Client: How can a minibinder grip a site that mixes exposed hydrophobic side chains with charged and polar ones? My target is a bacterial DUF1330 domain-containing protein.

Target: MATYLVGHIRIKDAILWQQYVDGVRESLRAFAAEVVFRGAKTAVLAGEHPYEQVVLIHFADQAMLQQWFSSQEYQSLIPLRDRAAEVMIASYEG

Starting binder: SEYEGMTHQEILVKFSNYVSQYQDFDFEGYKKSKSKKLEAKLERLKKSYERERDLVLAYAEKSGNEKLKEDAELLIASVERQLAAQ

The predicted pose of the binder on its target:
Amino acid sequence: MATYLVGHIRIKDAILWQQYVDGVRESLRAFAAEVVFRGAKTAVLAGEHPYEQVVLIHFADQAMLQQWFSSQEYQSLIPLRDRAAEVMIASYEG
Amino acid sequence: SEYEGMTHQEILVKFSNYVSQYQDFDFEGYKKSKSKKLEAKLERLKKSYERERDLVLAYAEKSGNEKLKEDAELLIASVERQLAAQ
């Protein structure tokens, strides 16, 4: 079943964030993943949502997402990610 | 100015979103299919990126903000390296 990663982002340092995004793009190549949307929040229409940007990444299934997330290529980027931004990352099937 | 009242960080975050949206384009899928839909999407992303690039560089120059210019140029260089690899 197709699996989507949804990342909510509040950027702390735009240059470090770009370095992280570049690293993520490279790390995704081996997993046939596609960034299907990236955007800036325009409004909170209901509830509370403190993040300012969103990214949506498609994976063939949950196993492929998990293999990528646990990979050395991605795990090595986490220190950079955490310096660059505050994030909340979740996955969904549909 | 489009950036009136924005901090250095806010300007860079805005510009970086255009950069990343352009860089997210499926260049491999486009090379394989040459679809008109993908071509139109690429043209929109390229135009949006180029417009914002020109705006941020003009603003940095006009305001004498050397740090903003340097940081914007780092983002631009990232795009140029990726395009050269296509």
């Amino acid at each position: 079943m197709a699996t989507y990663l949804v990342g909510h982002i509040r950027i702390k340092d735009a240059i470090l964030w770009q370095q992280y995004v570049d690293g993520v793009r490279e790390s995704l190549r081996a997993f046939a993943a596609e960034v299907v949307f990236r955007g800036a929040k325009t409004a909170v229409l209901a509830g509370e949502h403190p993040y300012e940007q969103v990214v949506l990444i498609h994976f063939a299934d949950q196993a492929m997402l998990q293999q990528w997330f646990s990979s050395q290529e991605y795990q090595s980027l986490i220190p950079l990610r955490d310096r660059a931004a505050e994030v909340m990352i979740a996955s969904y099937e549909g | 100015s489009e950036y009136e009242g924005m901090t250095h960080q806010e300007i860079l975050v805005k510009f970086s979103n255009y950069v990343s949206q352009y860089q997210d384009f499926d260049f491999e899928g486009y090379k394989k299919s040459k679809s008109k839909k993908l071509e139109a999407k690429l043209e929109r992303l390229k135009k949006s990126y180029e417009r914002e690039r020109d705006l941020v560089l003009a603003y940095a120059e006009k305001s004498g903000n050397e740090k903003l210019k340097e940081d914007a140029e780092l983002l631009i260089a990232s795009v140029e390296r990726q395009l050269a690899a296509q």

Consultant: It has to cover the greasy patches without stranding polar groups. All structures and binding outcomes here are computed, and none is measured. Each design is compared with the baseline, the best binder so far.

Client: Does changing the binder's asparagine 17 to leucine exceed, retain or fall short of the starting binding?

Consultant: It is predicted to exceed it. In the first helix, Asn17 only grazes the target's Arg38, Gly39, Ala40 and Gln53, whereas leucine settles against the first three. That strand probably suits a nonpolar partner. Leu17 enters the baseline.

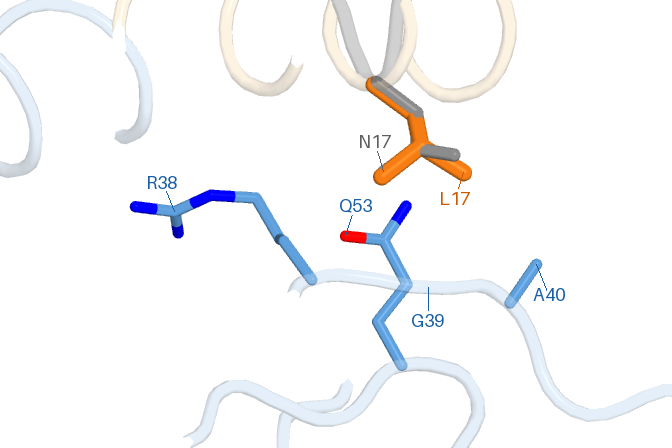
Asparagine 17 to leucine, with the old side chain gray, the new one orange and the target's Arg38, Gly39, Ala40 and Gln53 blue. The close-ups each come from a single predicted structure, whose polar contacts are dashed; the text counts only contacts that most of the models share.

Client: If we swap lysine 32 to arginine, does the binder hold on differently?

Consultant: Not in the prediction. Neither side chain keeps contact with the target from the second helix, so Lys32 stays.

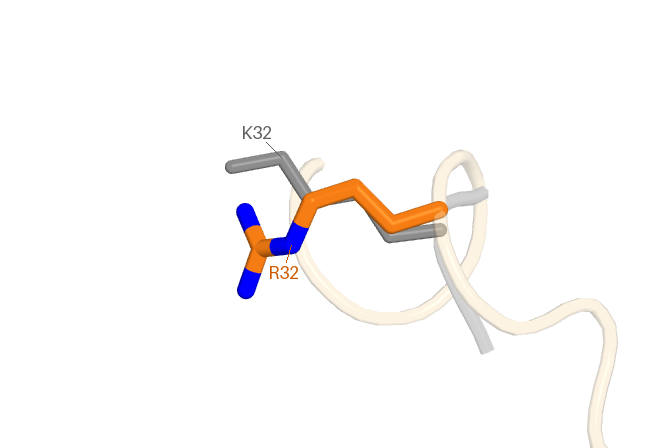
Lysine 32 to arginine, with no target residue close enough to draw.

Client: Does glutamate 61 to lysine bind more tightly?

Consultant: No, predicted binding is essentially unchanged. This third-helix position is off the interface with either charge. The binder's Leu74 picks up contact with the target's Ile15, but the baseline stands.

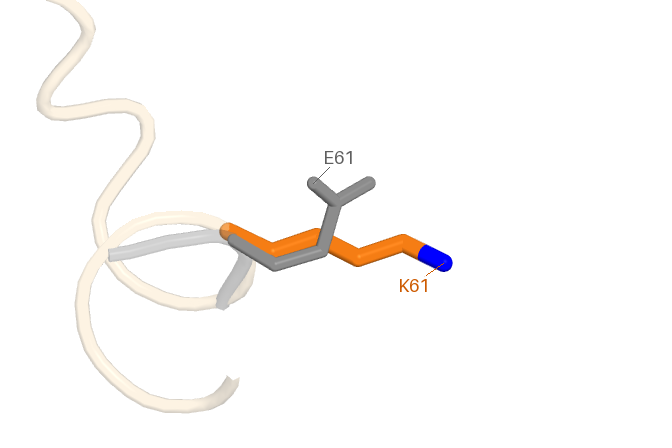
Glutamate 61 to lysine, with no target residue within drawing range.

Client: Where does glycine 64 to proline fall against the baseline?

Consultant: It retains the computed binding. Neither loop residue engages the target. The binder's Asp26 is no longer near the like-charged target Glu34, without evident benefit, so Gly64 remains.

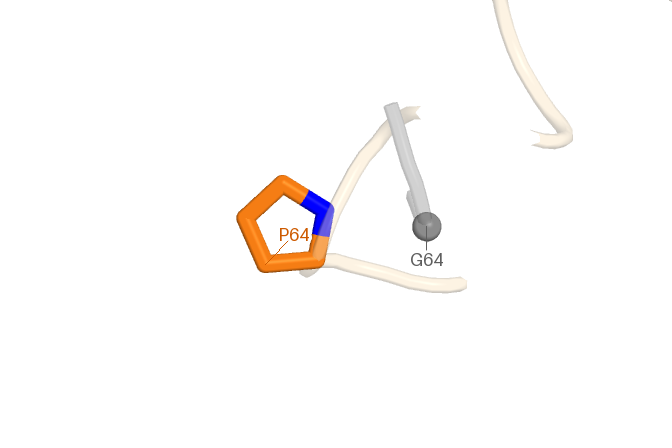
Glycine 64 to proline, with no target residue near enough to show.

Client: Does swapping leucine 17 to glutamine alter the hold?

Consultant: Yes, the modelled hold weakens. Of leucine's target partners, Arg38, Gly39 and Ala40, glutamine keeps only Ala40. Both amides trail leucine, suggesting that this patch favors hydrocarbon. Leu17 stays.

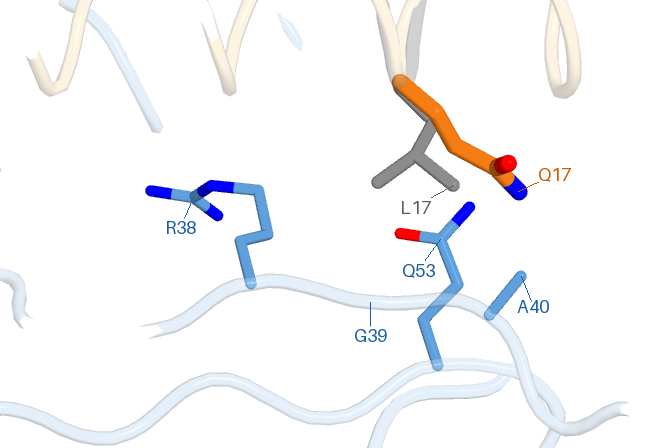
Leucine 17 to glutamine, beside the target's Arg38, Gly39, Ala40 and Gln53.

Client: Is binding tighter with glutamine 9 to tryptophan?

Consultant: No, it is predicted to be weaker. In the first helix, Gln9 touches the target's Asp13 and hydrogen-bonds to the Ala14 backbone. Tryptophan lies against both but loses the bond, a likely cost that new contact between binder Leu74 and target Ile15 does not repay. Gln9 stays.

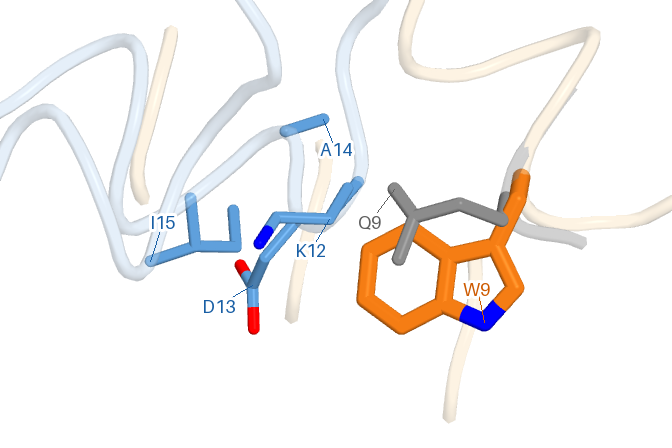
Glutamine 9 to tryptophan, near the target's Lys12, Asp13, Ala14 and Ile15.

Client: How does leucine 12 to arginine compare?

Consultant: It falls short in the prediction. Leu12, also in the first helix, brushes the target's Ala14, and arginine brushes Ala14 and Ile15. The binder's Gln9 loses its bond to the Ala14 backbone, so the harm may be indirect. Leu12 is kept.

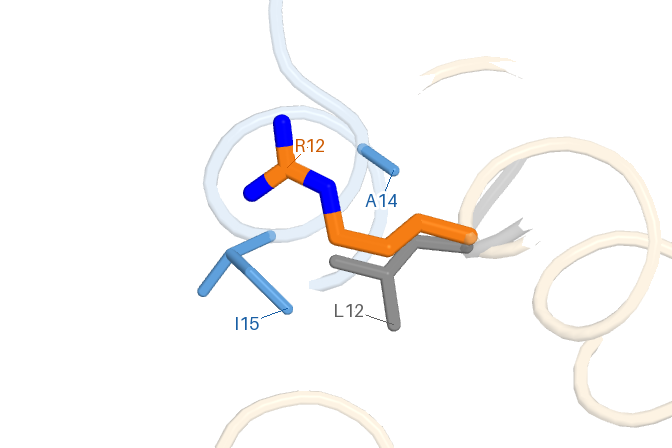
Leucine 12 to arginine, by the target's Ala14 and Ile15.

Client: If we change serine 20 to glutamine, is the hold any different?

Consultant: Yes, it is predicted to hold on better. Ser20 rests against the target's Arg38. Glutamine keeps that contact, reaches Val21, and both touches and hydrogen-bonds to Gln18, which the binder's Ser78 now also leans on. The extra reach apparently outweighs a lost salt bridge between binder Asp24 and target Arg25. Gln20 joins Leu17 in the baseline.

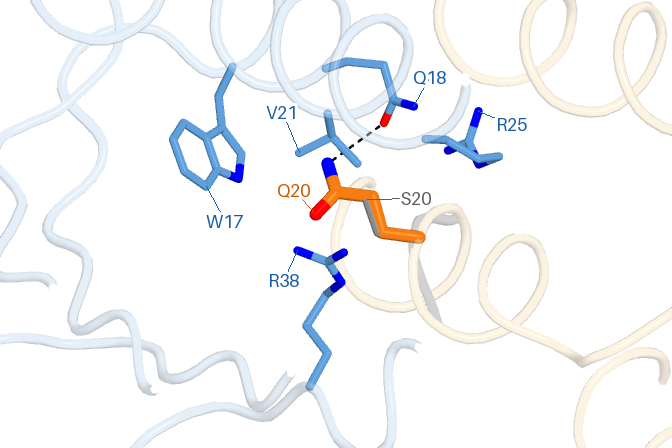
Serine 20 to glutamine, among the target's Trp17, Gln18, Val21, Arg25 and Arg38.

Client: On this baseline, does lysine 32 to arginine bind more tightly?

Consultant: No, computed binding is about the same. Both residues again lack lasting target contact, and the substitution is dropped.

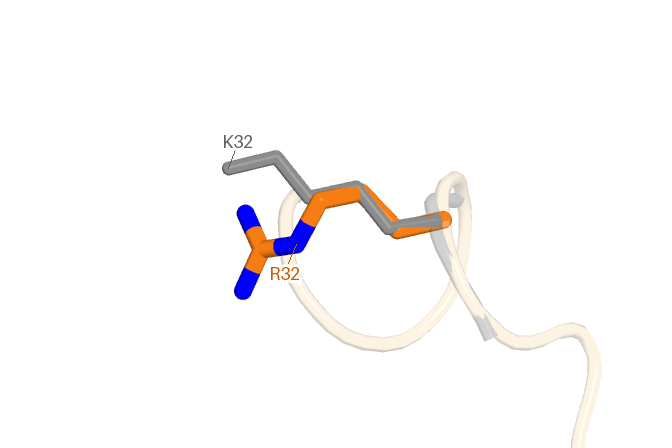
Lysine 32 to arginine, again with no target residue close enough to draw.

Client: Does serine 16 to alanine exceed, retain or fall short of the baseline?

Consultant: It is expected to retain its binding. Both small residues skim the target's Gln18 from the first helix, so the hydroxyl seems dispensable. With nothing gained, Ser16 remains.

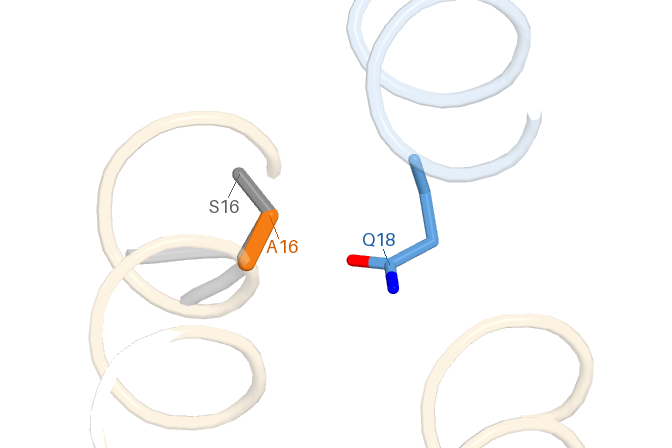
Serine 16 to alanine, next to the target's Gln18.

Client: Would leucine 12 to histidine change the grip?

Consultant: Yes, the predicted grip loosens. Where leucine only brushes the target's Ala14, histidine presses on Ala14 and Ile15. However, binder Gln9 loses its bonds to the target's Lys12 and Ala14 backbone, and binder Asp71 leaves Ile15. A new backbone bond from binder Gln23 to target Arg25 does not compensate. Like arginine, histidine seems to unsettle its neighbors, so Leu12 stays.

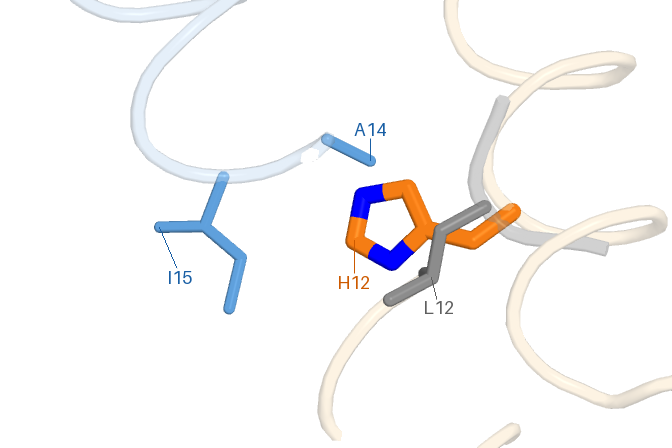
Leucine 12 to histidine, beside the target's Ala14 and Ile15.

Client: Does glutamine 9 to tyrosine tighten binding?

Consultant: No, modelled binding is essentially unchanged. Tyrosine trades glutamine's bonds to the target's Lys12 and Ala14 backbone for one to the Ile11 backbone, and lies against Ile11. Given tryptophan's result, a backbone hydrogen bond may be what matters here. Gln9 remains.

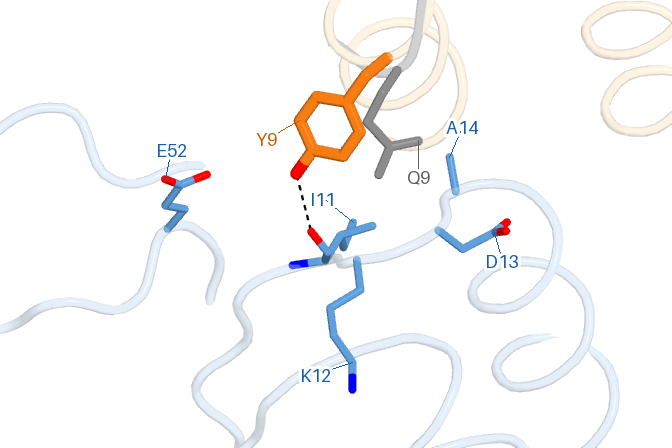
Glutamine 9 to tyrosine, with the target's Ile11, Lys12, Asp13, Ala14 and Glu52.

Client: Where does glutamate 28 to alanine stand?

Consultant: It matches the baseline's predicted binding. Neither residue makes consistent target contact from the second helix, and Glu28 stays.

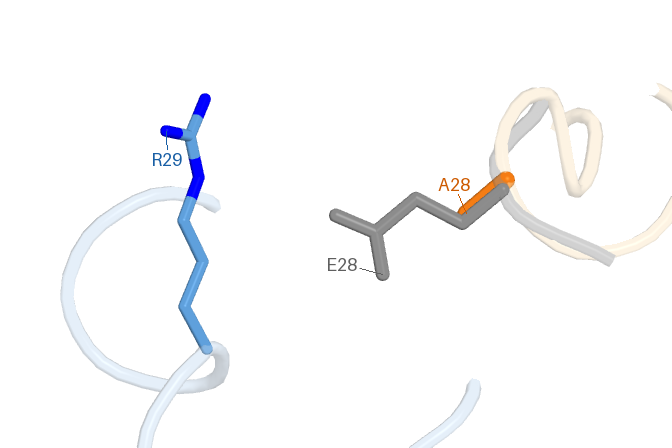
Glutamate 28 to alanine, shown with the target's Arg29.

Client: If we swap valine 19 to tyrosine, does the hold change?

Consultant: Yes, the computed hold is far weaker. From the first helix, valine just grazes the target's Gln18, while tyrosine presses against it and hydrogen-bonds to it. But binder Gln20 loses its packing against Gln18, and binder Ser78 loses both packing and a hydrogen bond there. The ring probably crowds them out, and a new bond from binder Gln82 to target Asp22 is no rescue. Val19 stays.

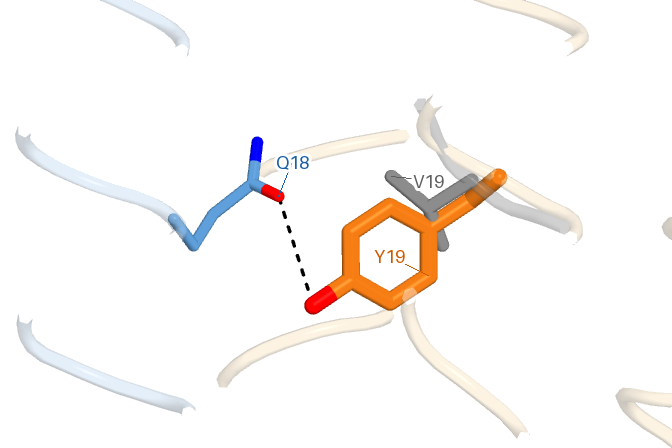
Valine 19 to tyrosine, at the target's Gln18.

Client: Does glutamine 23 to arginine bind more tightly?

Consultant: No, predicted binding is weaker. Gln23, in the first helix, hydrogen-bonds to the target's Gln18 and Arg25. Arginine keeps contact and a backbone bond with Arg25 and forms a salt bridge with target Asp22, while binder Asp24 regains its bridge to Arg25. Yet arginine puts positive charge beside Arg25 and gives up Gln18. Binder Gln20 also loses Gln18, and Gln9 its bond to target Ala14. These costs apparently dominate, so Gln23 is kept.

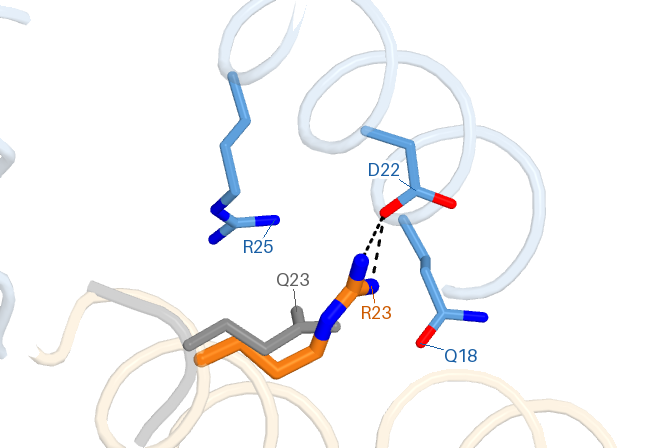
Glutamine 23 to arginine, among the target's Gln18, Asp22 and Arg25.

Client: How does leucine 74 to lysine compare?

Consultant: It retains the predicted binding. In the fourth helix, leucine lightly touches the target's Ile15, and lysine rests on it more fully. The contacts do not explain why that brings no gain. Leu74 remains.

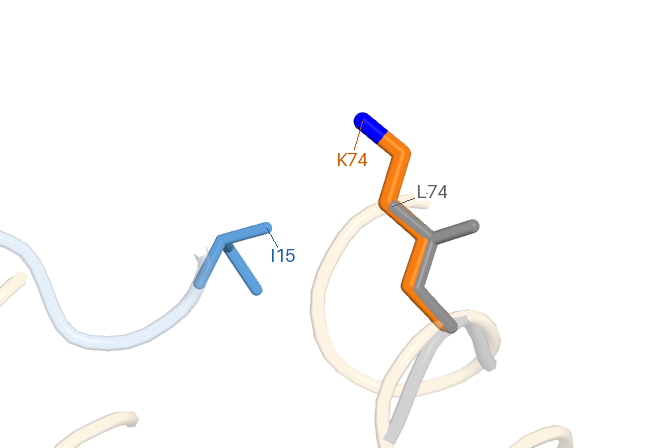
Leucine 74 to lysine, alongside the target's Ile15.

Client: Which design is best overall, and what does this target want?

Consultant: The best carries asparagine 17 to leucine and serine 20 to glutamine. It is predicted to bind far better than the start, with a confidently modelled interface.

Final binder: SEYEGMTHQEILVKFSLYVQQYQDFDFEGYKKSKSKKLEAKLERLKKSYERERDLVLAYAEKSGNEKLKEDAELLIASVERQLAAQ

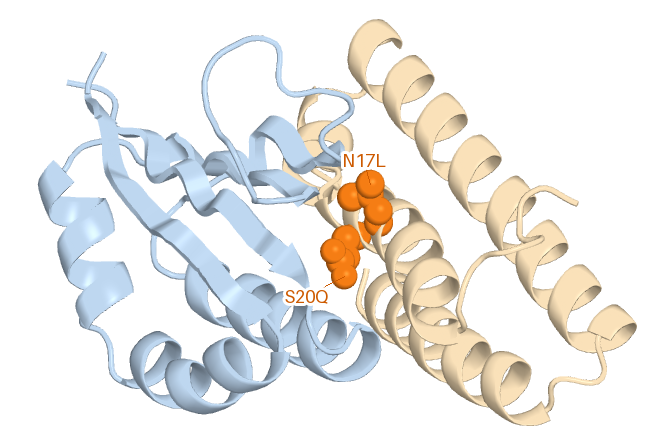
The final complex, with the target pale blue, the binder pale orange and the substituted side chains as orange spheres.

Consultant: The predictions favor an interface carried by the binder's first and fourth helices. Position 17 wants a nonpolar side chain like leucine over the target's Arg38, Gly39 and Ala40. Positions 20 and 23 suit glutamine, long and neutral, joining binder Ser78 in hydrogen bonds to target Gln18. Position 9 seems to need a hydrogen bond to the target's backbone, from glutamine or tyrosine.

In supporting roles, binder Val13 covers target Ile11, binder Asp71 and Leu75 meet target Ile15, and binder Gln21 and Asp24 engage target Arg38, though no substitution tests these.

The predictions argue against amides at 17, tryptophan at 9, arginine or histidine at 12, a bulky ring at 19 and arginine at 23. Changes away from the interface make little computed difference, and new contacts tend to disappoint when they disrupt the hydrogen bonds around the target's Ala14 and Gln18.